Q: What surface of the target does the binder cover? The target is a helicase associated domain-containing protein from Streptomyces: MFLRTRVLLPDSEIWLTGYNTLRTWVREHGHARVPSDTTVKSGDDDGTYGLGAWVSEQRRAFKAGTLKAWRVDLLNEVGMVWSVTRGSGGT

The starting binder is an antibody Fv, numbered sequentially along each chain: VH: QVQLQQPGAELVKPGASVKLSCKASGYTFTGYEMNWVKQRPGQGLEWIGNILPKTGFANYNEKFKRKATLTVDTSSSTAYMQLSSLTSDDSAVYYCVREGIVEPEDNYWGQGTLVTVSA VL: DIVMTQAAPSVSVTPGESVSISCRSSKSLVGSGGISLLYWFLQRPGQSPQLLIYRVSSRASGVPDRFSGSGSGTAFTLRISRVEAEDVGVYYCLQDQNNTGTFGAGTKLELK

This is the structural model for those sequences.
């Protein structure tokens, strides 16, 4: 059924969009200290992805102990910084 | 010193599968990602995908999702790529490429395996 | 997919002179902070490709300063000054801005 192939994105596919966006950001900047308000261009020319918010969600889940182990491993491989609060504060 | 050992050649029949190996030495295998790149004569280079050896997580170019399967064996420091349902379009040199996860400039290529698909 | 175009399939240069190789992308490669993930590789005859330039203009370790990269947006250039015999080979650009790396078709450098 054609509609069945478009019904749902698995949770891992949604998560991997954020992960791959972070990987690109790390390759651009050389670190994973992403400010919380960071947005980046998405696959659409005009679309954006809320990378800062996504990274903050991963930090929050990690602190709470609810982030899946395979996700922690992937984030560690790209140099994830788990304790970051100062990069966005700037006044 | 970094080495990526690949077999020089593989001769295979149409419709079959082949599993290409890339044995790494001289560095911490799980500290770098492993990429695979295809080169057809006269057609340049195509990125196939990468694999993160610590987790075994692989990312694929959409063009190759149904063709290639990337795996690793960390106990032998070996990365593998299986190519399925081979056709003449799969005849090419295949490189494994070690790349720094944070520092992409930390980049090393194997010598490549020539795959020839022939009846 | 982002298509990378190297319009010249080959260039010929007299040893000691300079040459430029162009690469264009079908979409802007402006990432966060204005940084573009654009790379240049050299494949010498009978050898594997070798990284020359990363992030448009940064030279990889061991690459002589006669190799320089420039450009932004959709247009990028590799310049080779004082060309030597060891520079002969095929030059490829690569972009990795969208997590699907794509190469240009290559530009062969030949000596006159």

A: Mainly two helical stretches. One runs from Leu16 to Glu28 and presents Arg23 and Arg27; the other carries Leu74, Glu77 and Val78. All structures and binding effects here are computed rather than measured.

Q: Each round mutates the best design so far, the reference. Heavy-chain Thr30 grazes target Glu77, and Glu33 forms salt bridges with target Arg23 and Arg27. Is binding lost with Thr30→Ala/Glu33→Val?

A: Yes, predicted binding declines, and no pose is reliable. Valine cannot balance the arginines' charge, a plausible cause, though the mutations are not separated.

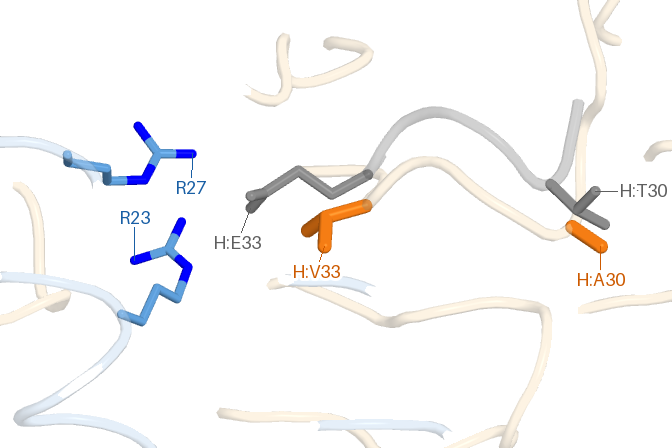
Heavy-chain Thr30→Ala/Glu33→Val laid onto the earlier pose near Arg23 and Arg27, with old side chains gray, new ones orange and target residues blue. Only one of the repeated predictions is pictured each time, with dashes for its possible hydrogen bonds; the text goes by what most predictions agree on, which may be fewer bonds.

Q: In which direction does heavy-chain Thr30→Val alone push binding, given that faint Glu77 contact?

A: Nowhere; the prediction stays about level. Valine also just grazes Glu77, suggesting a peripheral position. Elsewhere, two hydrogen bonds appear and light-chain Asp96 loses its bridge to target Arg23. The starting design remains the reference.

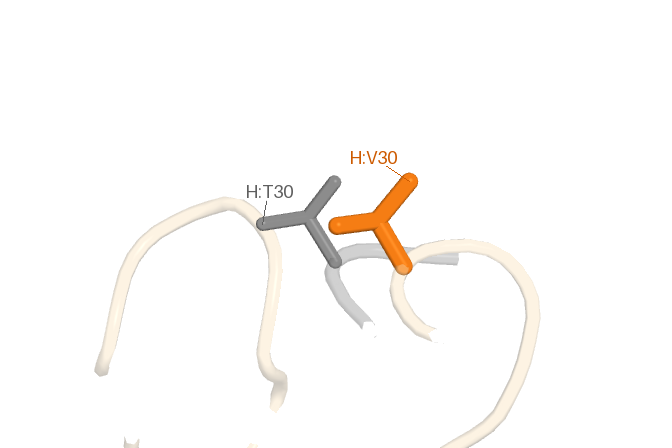
Heavy-chain Thr30→Val, with no target residue close enough to draw.

Q: Heavy-chain Glu33 pairs with both arginines, and light-chain Arg55 hydrogen-bonds to target Arg27's backbone. What is the expected outcome of Glu33→Tyr/Arg55→Trp?

A: Probably greatly diminished binding, with no dependable pose. Two charged side chains give way to bulky rings, and either could be responsible.

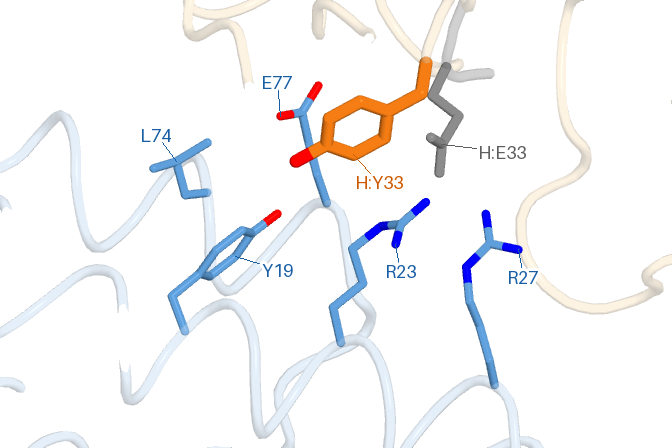
Heavy-chain Glu33→Tyr laid onto the earlier pose, near target Tyr19, Arg23 and Arg27.

Q: Heavy-chain Ile101 rests against target Glu77 and Val78, while light-chain Arg55 holds Arg27's backbone. Estimate whether Ile101→Phe/Arg55→Leu improves, impairs or maintains binding.

A: It likely impairs it severely. The pose is uncertain, but leucine cannot make arginine's hydrogen bond, and phenylalanine may crowd the helices.

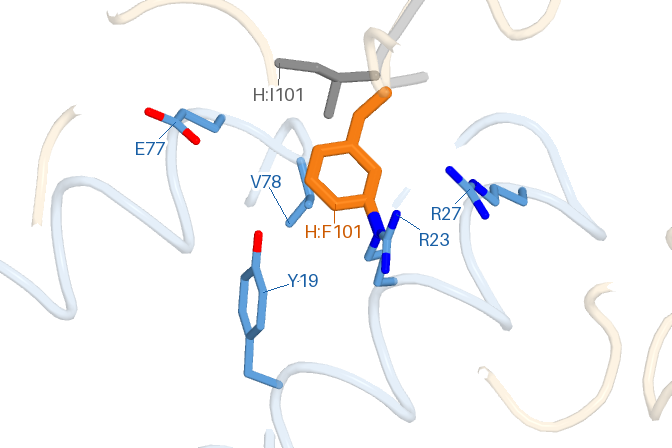
Heavy-chain Ile101→Phe among target Tyr19, Arg23, Arg27, Glu77 and Val78.

Q: Heavy-chain Leu52 and Phe57 lie against target Tyr19 and Leu16, respectively. Light-chain Ser32 touches target Trp25 and bonds through its backbone to Glu28. How does heavy-chain Leu52→Asn/Phe57→Tyr with light-chain Ser32→Gly compare with the reference?

A: Its predicted affinity falls far short, and no placement is trustworthy. Two hydrophobic contacts become more polar while a loop gains flexibility; any of these might hurt.

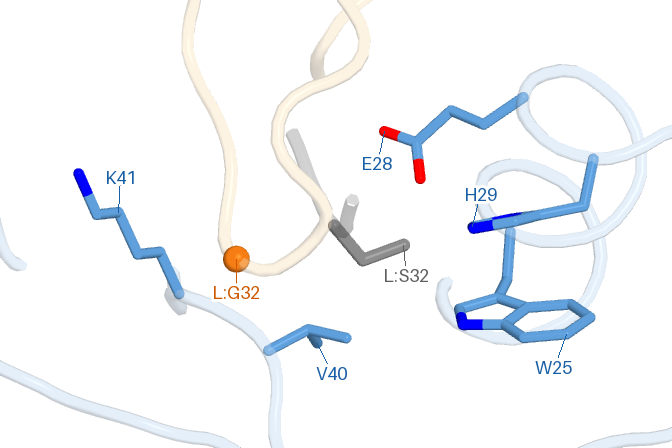
Light-chain Ser32→Gly laid onto the earlier pose, near target Trp25, Glu28 and His29.

Q: Heavy-chain Thr55 touches target Leu74, and light-chain Asp96 bridges Arg23 and Arg27. Does Thr55→Tyr/Asp96→Glu reduce binding?

A: No, it greatly increases predicted binding and becomes the reference. Tyr55 spreads across target Trp70, Asp73 and Leu74 and hydrogen-bonds to Asp73, so its ring and hydroxyl both seem suited to this mixed patch. Glu96 lies along Arg27, keeping only that salt bridge. This round cannot divide the credit.

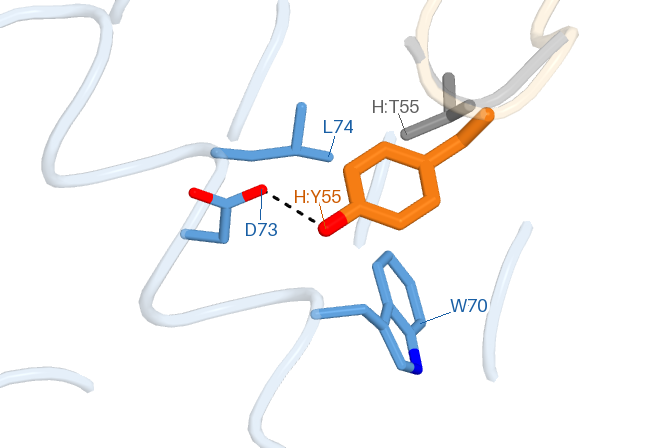
Heavy-chain Thr55→Tyr by target Trp70, Asp73 and Leu74, with the old binder laid onto the new pose.

Q: Heavy-chain Tyr55 now covers that patch, and light-chain Ile35 leans on target Glu28. Is binding lost with Tyr55→Pro/Ile35→Asn?

A: Yes, predicted binding declines steeply. The pose shifts, and Pro55 reaches only Trp70. Asn35 bonds to Glu28's backbone, but that apparently cannot offset the lost packing, including heavy-chain Phe57 against target Leu74.

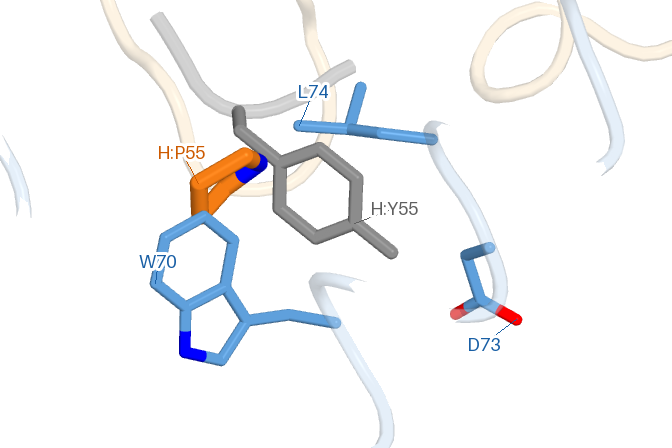
Heavy-chain Tyr55→Pro beside target Trp70, Asp73 and Leu74.

Q: Heavy-chain Gly100 hydrogen-bonds through its backbone to target Arg27. In which direction does Gly100→Trp push binding?

A: Sharply downward, by prediction. Tryptophan merely brushes target Glu77. The Arg27 bond disappears, as do neighbouring Ile101's backbone bonds to Arg23 and Arg27. The loop probably needs glycine's smallness or flexibility to present its backbone to the arginines.

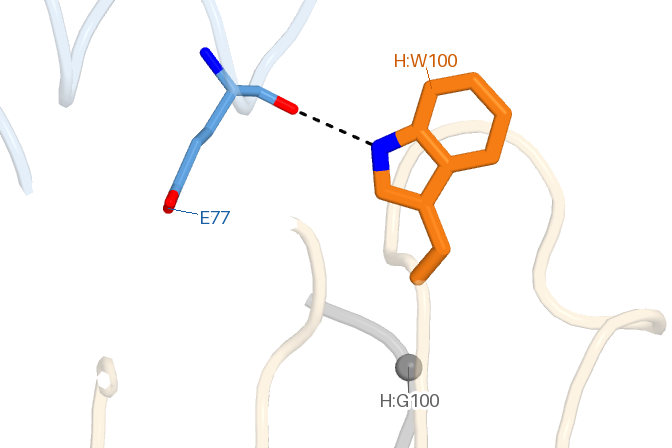
Heavy-chain Gly100→Trp near target Glu77.

Q: What is the expected outcome of reverting heavy-chain Tyr55→Thr, at the contact with target Trp70, Asp73 and Leu74?

A: Probably diminished binding. The pose shifts, and threonine touches Leu16 and Leu74 without reaching Trp70 or Asp73. Because light-chain Glu96 stays, this isolates a benefit from tyrosine, which is kept.

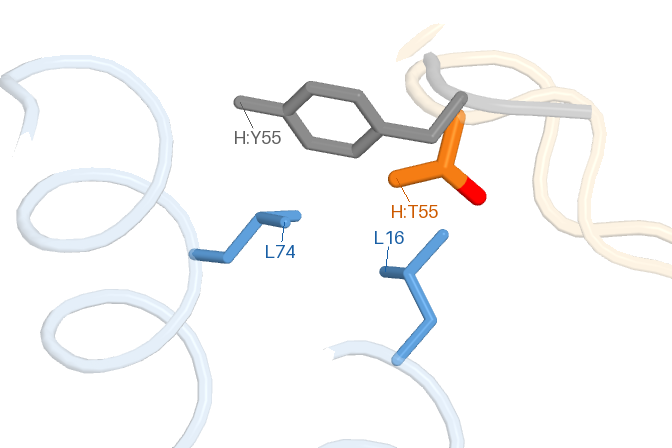
Heavy-chain Tyr55→Thr by target Leu16 and Leu74, with the old binder laid onto the new pose.

Q: Heavy-chain Gly100 and light-chain Arg55 both hydrogen-bond to target Arg27. Estimate the effect of Gly100→Tyr/Arg55→Glu.

A: It likely impairs binding badly, leaving no credible pose. Bulk at position 100 may again disrupt the loop, and glutamate cannot donate a hydrogen bond to a backbone carbonyl.

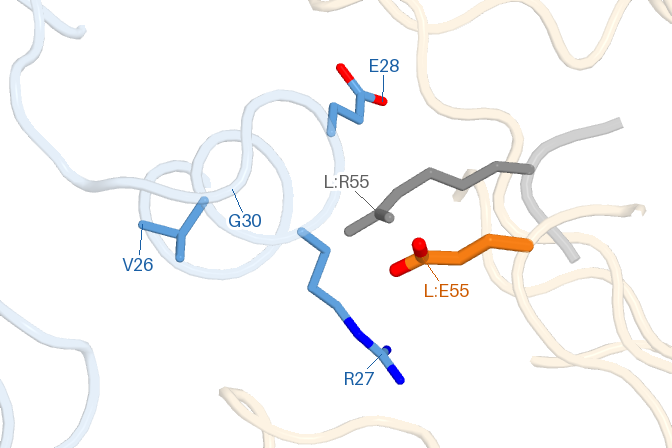
Light-chain Arg55→Glu near target Val26, Arg27, Glu28 and Gly30.

Q: Heavy-chain Glu99 lies against target Arg27 and forms a salt bridge with it. How does Glu99→Trp compare with the reference?

A: It is predicted to outperform the reference, and replaces it. Trp99 hardly reaches Arg27, while light-chain Ile35 gains contact with target His29. These contacts do not explain the gain, though the salt bridge appears dispensable.

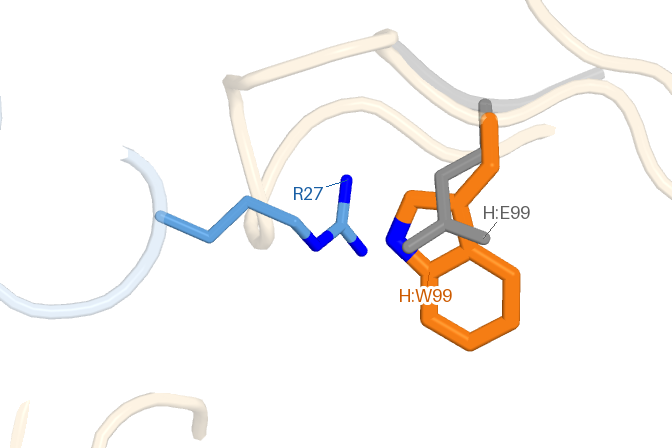
Heavy-chain Glu99→Trp near target Arg27.

Q: Heavy-chain Lys54 bridges target Asp73, and Val102 sits against target Val26 and Val78. Light-chain Gly33 skims target His29. Does Lys54→Ile/Val102→Lys/Gly33→Ser reduce binding?

A: No, predicted binding holds, and the reference stays. Ile54 exchanges the bridge for packing against Glu77. Lys102 keeps both valine contacts, presumably through its hydrocarbon stem, and Ser33 hydrogen-bonds to Glu28. Gains and losses may cancel.

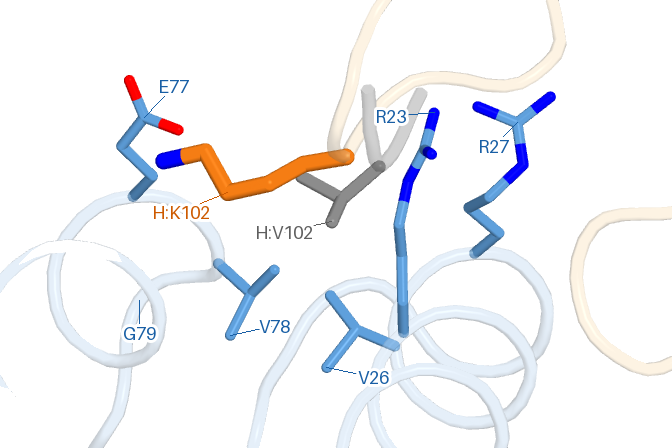
Heavy-chain Val102→Lys near target Val26, Val78 and Gly79.

Q: Light-chain Asn99 touches target Asn20. Is binding lost when Asn99→Val joins heavy-chain Lys54→Ile/Val102→Lys instead?

A: No, a gain is predicted, and all three are carried forward. Ile54 and Lys102 make the same contacts as before. Val99 nestles against Asn20 and Arg23, and light-chain Glu96 gains a bridge to Arg23. Nonpolar packing beside that arginine may help, although omitting Gly33→Ser could also matter.

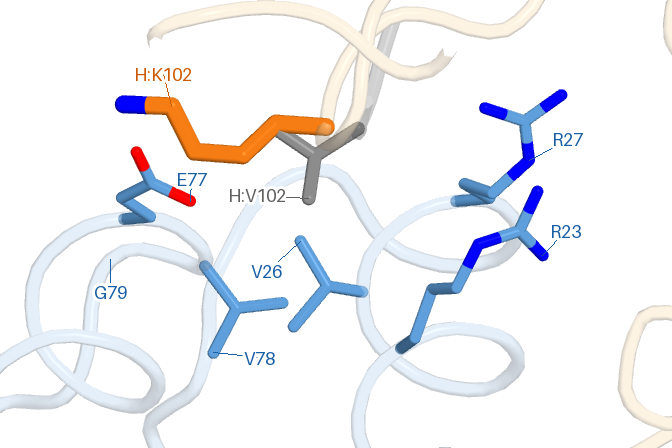
Heavy-chain Val102→Lys among target Arg23, Val26, Arg27 and Val78.

Q: Heavy-chain Gly31 and Gly56 graze target Glu77 and Arg6, respectively, and light-chain Tyr39 hydrogen-bonds to Arg27. In which direction does Gly31→Ser/Gly56→Asp/Tyr39→Trp push binding?

A: Downward in the prediction, so none is kept. Ser31 remains marginal, and Asp56's backbone bonds to target Thr5. Trp39 loses the Arg27 bond, while heavy-chain Phe57 and Ile101 lose contact with target Leu8 and Glu77. The missing hydroxyl is one possible cause.

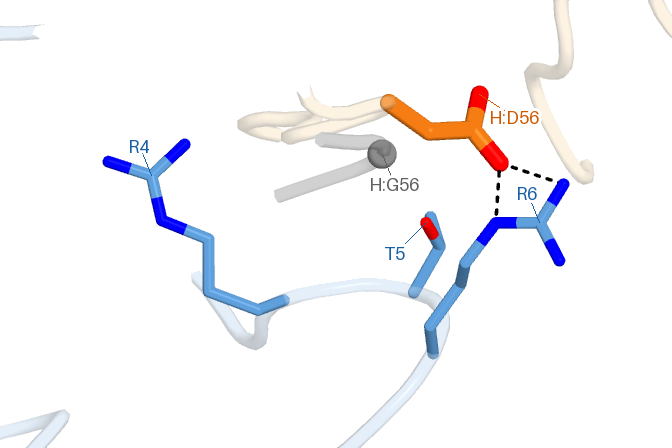
Heavy-chain Gly56→Asp beside target Arg4, Thr5 and Arg6.

Q: Light-chain Ser32 hydrogen-bonds to target Trp25 and Glu28. What is the expected outcome of Ser32→Trp?

A: Probably little change, so the reference stands. Tryptophan instead lies against target Thr39 and Val40 and bonds to Thr39's backbone, apparently an even trade.

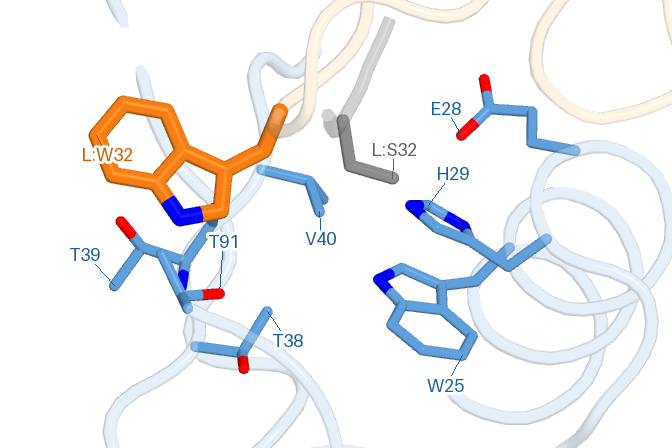
Light-chain Ser32→Trp near target Trp25, Glu28, Thr39 and Val40.

Q: Which design is best overall?

A: The one with heavy-chain Lys54→Ile/Thr55→Tyr/Glu99→Trp/Val102→Lys and light-chain Asp96→Glu/Asn99→Val. It has a confidently modelled interface and far better predicted binding than the start: VH: QVQLQQPGAELVKPGASVKLSCKASGYTFTGYEMNWVKQRPGQGLEWIGNILPIYGFANYNEKFKRKATLTVDTSSSTAYMQLSSLTSDDSAVYYCVRWGIKEPEDNYWGQGTLVTVSA VL: DIVMTQAAPSVSVTPGESVSISCRSSKSLVGSGGISLLYWFLQRPGQSPQLLIYRVSSRASGVPDRFSGSGSGTAFTLRISRVEAEDVGVYYCLQEQNVTGTFGAGTKLELK

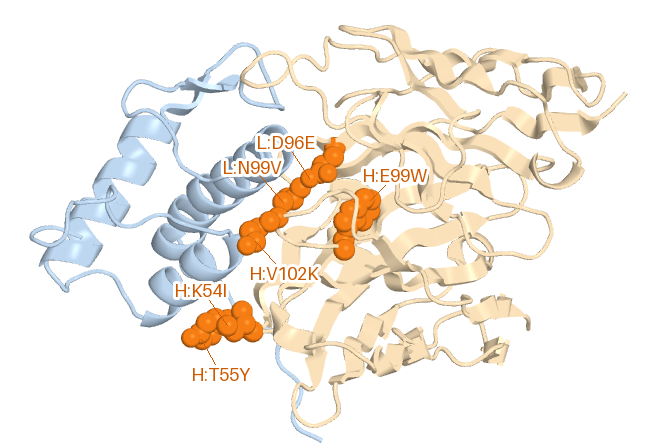
The final complex, target pale blue and binder pale orange, with changed side chains as orange spheres.

Q: What does this target want from a binder?

A: The predictions favor surrounding target Arg23 and Arg27 with acids at heavy-chain 33 and light-chain 96, hydrogen bonds from light-chain Tyr39 and Arg55, and the backbone of heavy-chain Gly100. More acid is not always better, since tryptophan beats glutamate at heavy-chain 99.

They also favor heavy-chain Tyr55 over target Trp70, Asp73 and Leu74, flanked by hydrophobic Leu52 and Phe57. Heavy-chain 101 and 102 supply aliphatic contact around target Val78, and the small, nonpolar light-chain Val99 fits beside Arg23. Heavy-chain 30 and light-chain 32 tolerate the substitutions tried alone.

They disfavor shrinking heavy-chain Tyr55 or adding bulk at Gly100. Replacing heavy-chain Glu33 or light-chain Arg55 also looks risky, though that evidence comes only from combined mutations.